Mutational analysis of a minibinder against an Imm26 family immunity protein

The target was an Imm26 family immunity protein from Tessaracoccus caeni.

Target sequence: MGDWFAVPLWGDAGWAVGVVARGRGAVVVGYFFGPPRTEVPRLEDVAGYRPEDAVLSGAFGFLGFKGGSWRILGRLPDWDPVLWPMPRFFRDEPITGRVFESFYSEKSPRRFLGERRVSSEEAKGGASDGLMGAEYVEIKLAKLLGVESAGGASR

Starting binder sequence: MSEKDKRIKELIGEQLALAIELAKKYGLDAEEAADIYVEEAGKGLPNRGFENLALFIFKNASEKDAKEIIKELQKVHRKINLVELYGSEQ

The two are predicted to dock like this:
Amino acid sequence: MGDWFAVPLWGDAGWAVGVVARGRGAVVVGYFFGPPRTEVPRLEDVAGYRPEDAVLSGAFGFLGFKGGSWRILGRLPDWDPVLWPMPRFFRDEPITGRVFESFYSEKSPRRFLGERRVSSEEAKGGASDGLMGAEYVEIKLAKLLGVESAGGASR
Amino acid sequence: MSEKDKRIKELIGEQLALAIELAKKYGLDAEEAADIYVEEAGKGLPNRGFENLALFIFKNASEKDAKEIIKELQKVHRKINLVELYGSEQ
Repeated sequence: MGDWFAVPLWGDAGWAVGVVARGRGAVVVGYFFGPPRTEVPRLEDVAGYRPEDAVLSGAFGFLGFKGGSWRILGRLPDWDPVLWPMPRFFRDEPITGRVFESFYSEKSPRRFLGERRVSSEEAKGGASDGLMGAEYVEIKLAKLLGVESAGGASR
Repeated sequence: MSEKDKRIKELIGEQLALAIELAKKYGLDAEEAADIYVEEAGKGLPNRGFENLALFIFKNASEKDAKEIIKELQKVHRKINLVELYGSEQ
């Protein structure tokens, strides 16, 4: 918890940053931020971000750190988990068009606690109820930050 | 079902076959690898399936072998991500 890290943007489009808000192991929950940067940012560059500044949030796996190019930057001394809540998680049922909010344990973010039906409007801006892989995050951030290559198929 | 969803299901099948092949090649339990992947990927959650499979591989193979296996699996998983995000793998 509280580890800041740099994420390479797909297509050699620079770097973004993220923070682990919950979890320790193979699956963690966190927030990702712009702007895109040309060099790997330093820990001091992440001061002042808040959860509401994030362009992407949700659950993600460890492969960016263990098998990939994600760079751990460190922990800020004023980390406070109260200031960094769990994101709200939403999923669509494609056949019915119903939208649900999913609840997970803060201590064990893989542990499902329940769901409730919500409106599409309530779900806007929330985290997708799924697990993001490292390359998915790299591609998605490049798209969200406006630095994607045409189509994403060629790097 | 959309063409996007059909393609993703097809790629999940390719990933399952590749996971079985690589588990056998590296001396891992192929049936367990397949079960771990399909538990989530079969529900339409291939990212969860892939992360669970990667965890199994790192727990049961040397770090060198695990990285080799995951590098190959990542090639198919990348196609899934591109279809999810762009509607095509190219």

All structures and outcomes described here were computed, and none was measured experimentally.

In the first step, R48F with L85K seemed to diminish predicted affinity. Binder Arg48, in helix 3, had rested against target Leu131. Binder Leu85, in helix 4, had nestled among target Tyr136, Ile139 and Lys140, its backbone hydrogen-bonded to Lys143. The variant could not be placed reliably on the target. A lysine would plausibly suit this partly nonpolar, lysine-flanked patch poorly, but neither mutation was tested alone, and both were dropped.

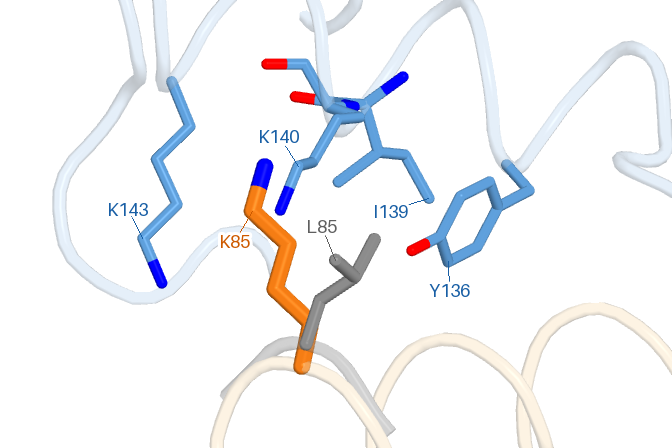
L85K, overlaid on the parent pose near target Tyr136, Ile139, Lys140 and Lys143, with the old side chain gray, the new one orange and target residues blue. These views use one predicted model apiece and draw its polar contacts as dashes; some don't hold up in repeat predictions, and the text doesn't count them.

When V38L was introduced, predicted binding held steady. Neither valine nor leucine at this helix 2 position made lasting contact with the target, which probably explained why the extra bulk mattered little. The starting design remained the parent sequence.

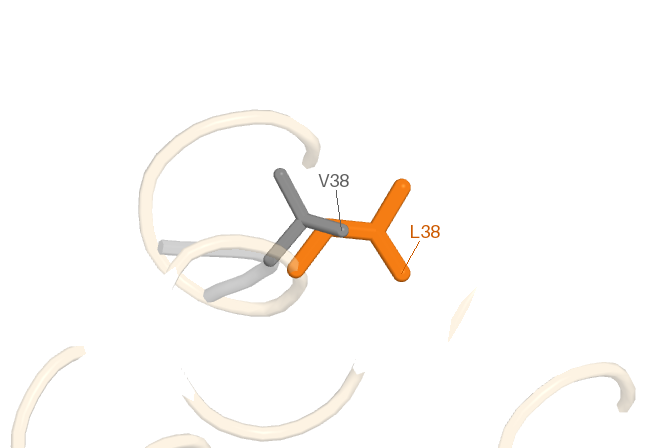
V38L, with no target residue close enough to be drawn.

Under E51D and I70K, the modelled interface became weaker. Binder Glu51, in helix 3, had touched target Gly61, Leu63 and Leu131 and hydrogen-bonded to the backbone of Phe62, while binder Ile70, in helix 4, also met target Leu63. No dependable pose emerged for the variant. Aspartate may have fallen short of the backbone, or lysine may have brought unwelcome charge beside the leucine. Neither was kept.

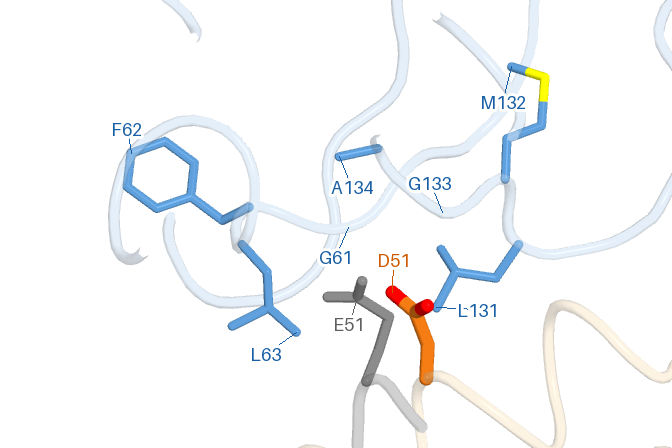
E51D among target Gly61, Phe62, Leu63 and Leu131.

The K59Q variant was evaluated next, and the change was predicted to be inconsequential. It removed a positive charge from helix 3, but neither side chain engaged the target consistently, and binder Lys59 was retained.

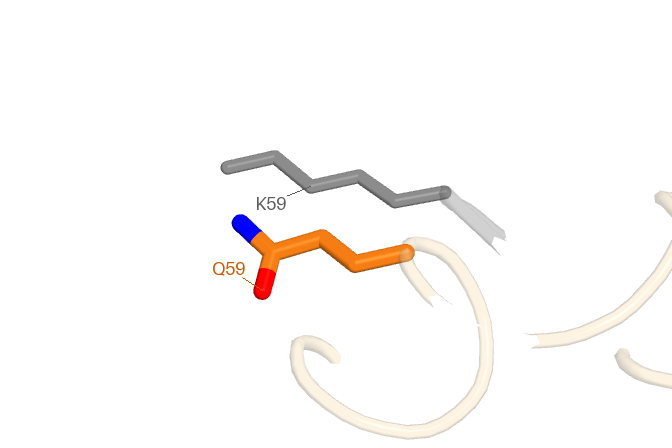
K59Q, with no target residue nearby.

Relative to the parent sequence, L55D with N81L was expected to bind worse. Binder Leu55, in helix 3, had lain against target Ala26, and binder Asn81, in helix 4, against target Tyr136. The variant's contacts were too uncertain to interpret. Burying a carboxylate in place of leucine could have been costly, although N81L may also have contributed. The pair was discarded.

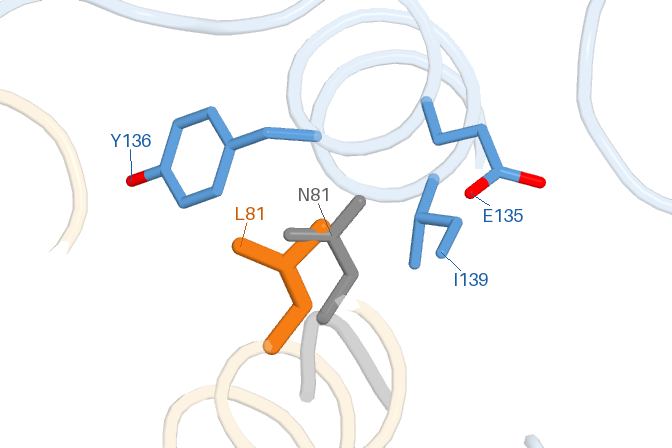
N81L beside target Glu135, Tyr136 and Ile139.

Q74N appeared to lower computed affinity. From helix 4, binder Gln74 had leaned on target Glu135 and formed a hydrogen bond with it. Asparagine carries the same amide on a chain one methylene shorter, so lost reach was a likely cause, though the variant gave no trustworthy pose to confirm it. Glutamine stayed.

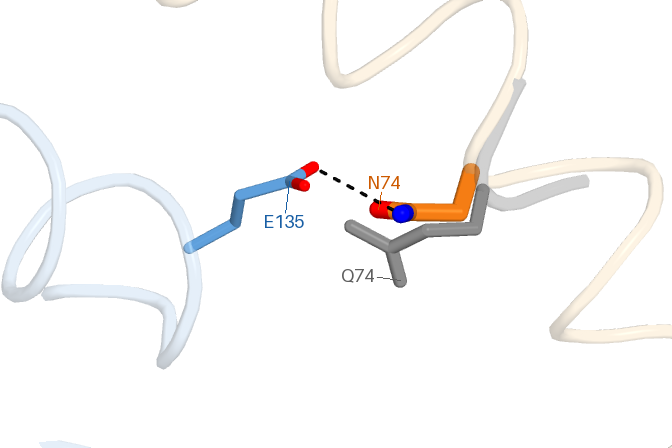
Q74N next to target Glu135.

When E51D was combined with F58H, the prediction was looser binding. Alongside the shortening of binder Glu51, this replaced binder Phe58, whose ring projected from helix 3 onto target Phe62, Leu63 and Lys66. The smaller, more polar histidine may have covered that surface poorly. However, the binding mode was unresolved and E51D had also featured in an earlier unfavorable pair, so the cause remained open. Both were set aside.

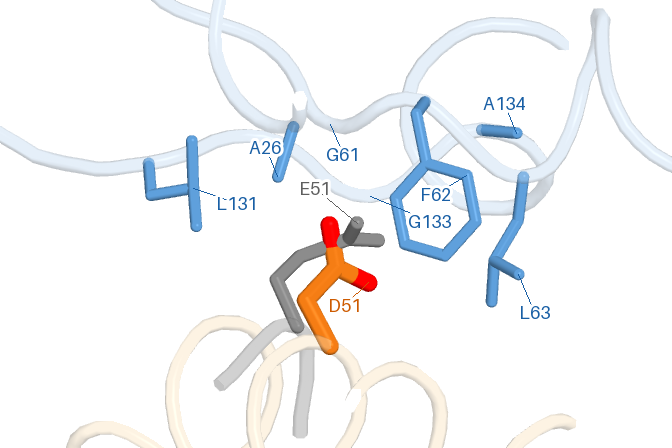
E51D near target Ala26, Gly61, Phe62, Leu63 and Leu131.

With I12V and K59E, the modelled interface became neither stronger nor weaker. Trimming a side chain in helix 1 and reversing a charge in helix 3 involved no stable target contact, before or after. The parent sequence was unchanged.

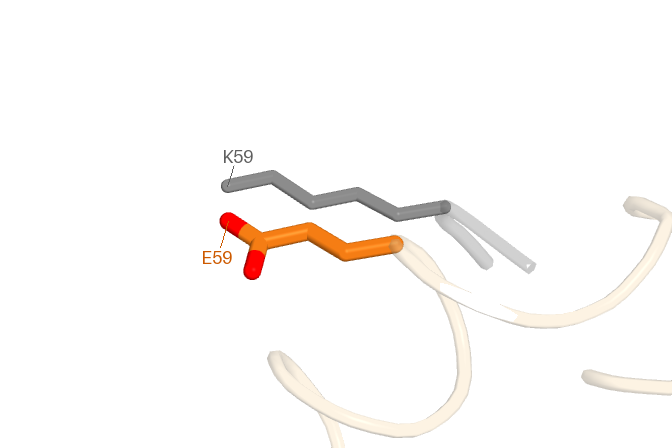
K59E, with no target residue within drawing distance.

For G13A with F58Y, the computed verdict was beneficial. In helix 3, binder Tyr58 preserved the contacts with target Phe62 and Lys66 but gave up Leu63. Binder position 13, in helix 1, had no persistent target contact in either form. The contacts did not explain the gain: alanine may have stabilized its helix, or the tyrosine hydroxyl may have suited the polar surroundings of the lysine. Both mutations entered the parent sequence.

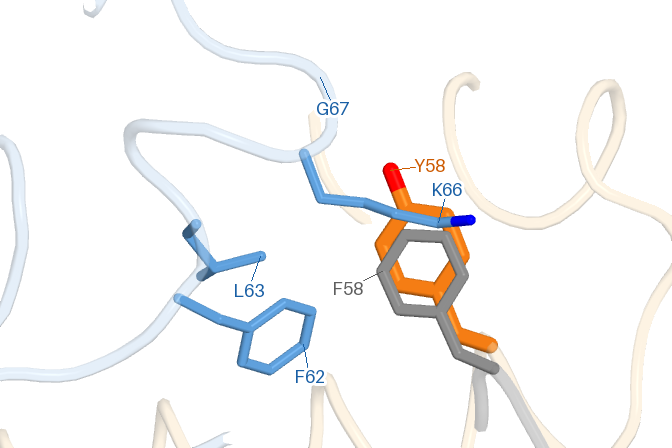
F58Y with target Phe62, Leu63, Lys66 and Gly67.

Relative to this new parent sequence, E51N was predicted to bind far better. In the parent, binder Glu51 touched only target Leu63 and Leu131, without its earlier hydrogen bond. Binder Asn51 instead hydrogen-bonded to the backbone of target Ala26 and fitted against Phe62 and Leu131. Elsewhere, binder Asn47 gained a hydrogen bond to the backbone of target Leu131, and binder Ala54 and Ile70 met target Phe62 and Leu63 respectively, while binder Tyr86 stopped packing against target Glu148.

A neutral amide probably suited this hydrophobic, backbone-lined site because it can donate a hydrogen bond and is easier to bury than a carboxylate. That reading also fitted the unfavorable pairs containing the similarly sized aspartate. E51N was carried forward.

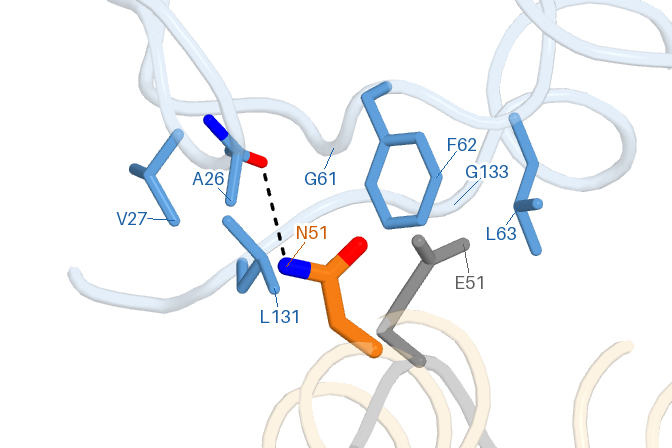
E51N surrounded by target Ala26, Phe62, Leu63 and Leu131.

E84F with Q90F seemed to diminish predicted affinity sharply. Binder Glu84, in helix 4, had only grazed target Tyr136, and Phe84 found no lasting partner. At the binder's C terminus, Phe90 settled against target Ala153, which glutamine had merely brushed. Binder Arg78 gained packing with target Glu135, and binder Arg48 no longer sat close to target Arg110. These contacts did not account for the loss, which may have reflected the cost of exposed aromatic rings. Neither mutation was adopted.

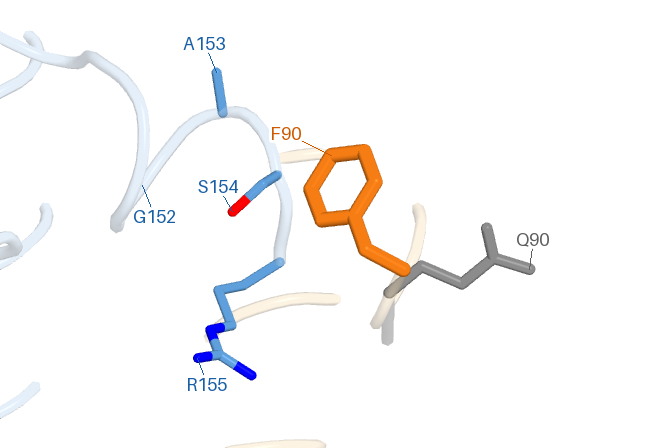
Q90F alongside target Gly152, Ala153, Ser154 and Arg155.

When R48K and N81Q were introduced, modelled binding became far looser. Binder Arg48 had contacted target Leu131 while lying near the like charge of target Arg110, and binder Asn81 had adjoined target Tyr136. Lysine retained the positive charge in a different shape, and the longer glutamine may have crowded the tyrosine. With the mutations paired and no credible pose, neither could be singled out, and the parent sequence stood.

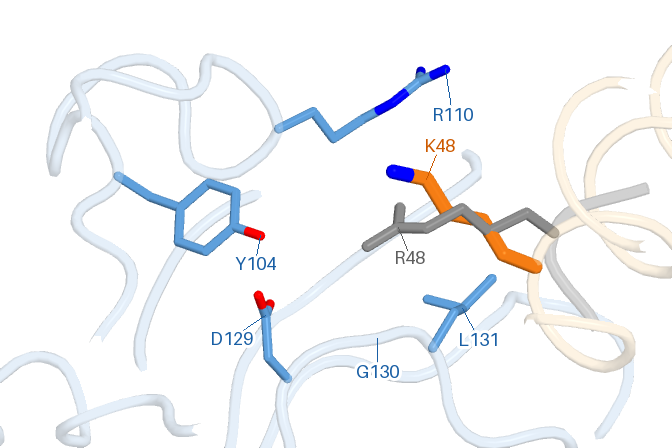
R48K near target Tyr104, Arg110, Asp129 and Leu131.

Under Q15E and R48Q, the predicted interface became stronger. Binder Gln48 maintained contact with target Leu131 without placing a positive charge beside target Arg110. Binder Tyr86 regained its packing against target Glu148, although binder Asn47 lost its hydrogen bond to the target backbone. Relief of repulsion was the likeliest explanation, since binder position 15, in helix 1, stayed out of steady contact, but a contribution from Q15E could not be excluded. Both joined the parent sequence.

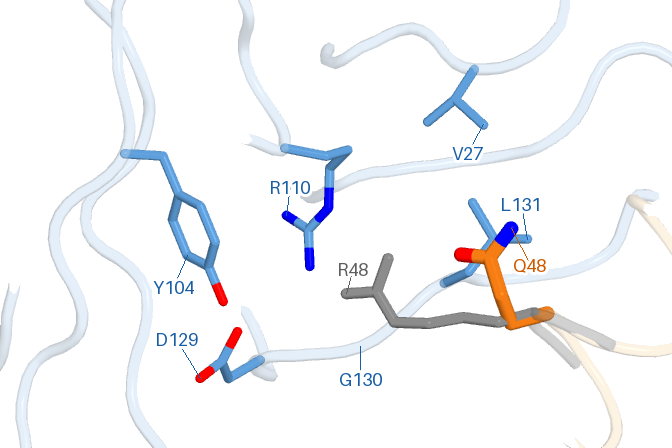
R48Q near target Val27, Tyr104, Arg110 and Leu131.

For F50V with N51Q, both in helix 3, the computed verdict was strongly detrimental. Binder Phe50 had covered target Leu63, whereas Val50 no longer engaged the target. Binder Gln51 kept the hydrogen bond to the backbone of target Ala26 and the contacts with Phe62 and Leu131. Binder Ala54 lost target Phe62, while binder Arg78 gained packing with target Glu135. Removal of the aromatic ring was a plausible cause, though the longer amide might also have shifted the helix. The pair was rejected.

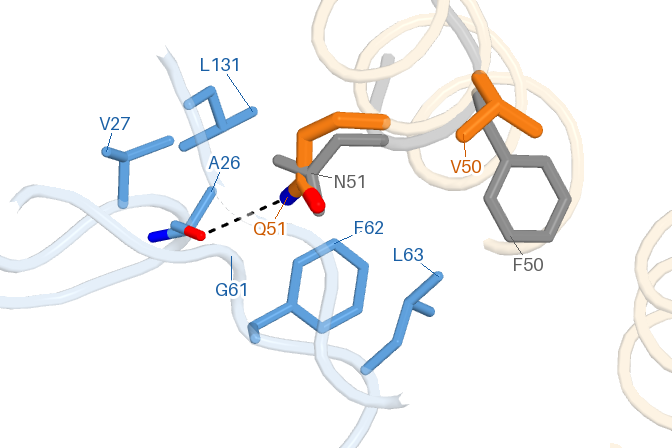
N51Q and F50V with target Ala26, Phe62, Leu63 and Leu131.

Relative to the parent sequence, S88T was expected to bind about equally well. The added methyl group lay in the binder's C-terminal loop, where neither residue held a stable target contact, and serine was kept.

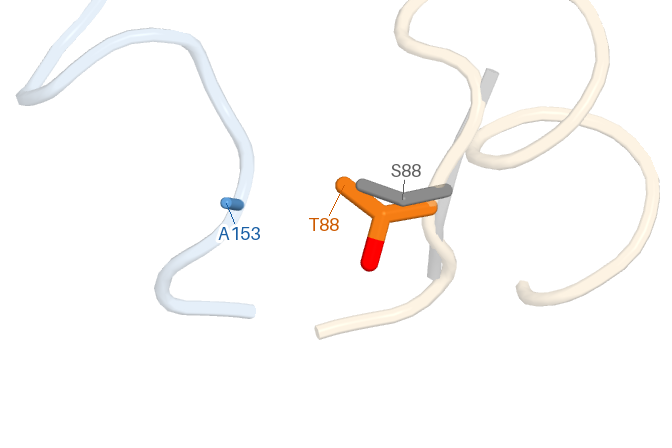
S88T near target Ala153.

The best design overall carried G13A, Q15E, R48Q, E51N and F58Y. Its interface was modelled with confidence, and it was predicted to bind far better than the starting design.

Final binder sequence: MSEKDKRIKELIAEELALAIELAKKYGLDAEEAADIYVEEAGKGLPNQGFNNLALFIYKNASEKDAKEIIKELQKVHRKINLVELYGSEQ

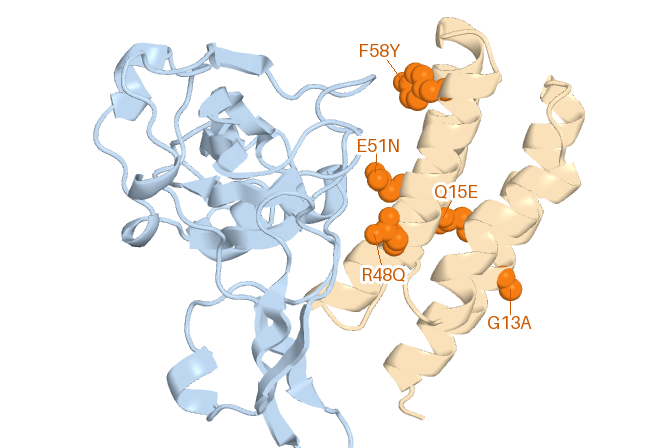
The final complex, with the target pale blue, the binder pale orange and side chains that differ from the start as orange spheres.

The predictions favored an interface carried by binder helices 3 and 4. On helix 3, the clearest preference was a short, neutral amide at position 51, bonding to the backbone of target Ala26. Evidence from paired mutations also pointed to an uncharged residue at 48, near target Arg110 and Leu131, and to large aromatic rings at 50 and 58. Those rings joined binder Ala54, Leu55 and Ile70 in covering target Phe62 and Leu63.

On helix 4, the predictions favored the reach of glutamine at 74 toward target Glu135. The best design also retained Asn81 against target Tyr136 and a nonpolar Leu85 against target Tyr136, Ile139 and Lys140. Binder Arg78 met target Trp10 and formed a salt bridge with Glu135, binder Leu82 and Tyr86 covered target Ile139, and Tyr86 hydrogen-bonded to target Glu148, although these residues were never varied. The changes to avoid were an acid at binder position 51, a shorter side chain at 74 and, less certainly, charges at 55, 70 or 85, smaller residues at 50 or 58, and phenylalanines at 84 and 90.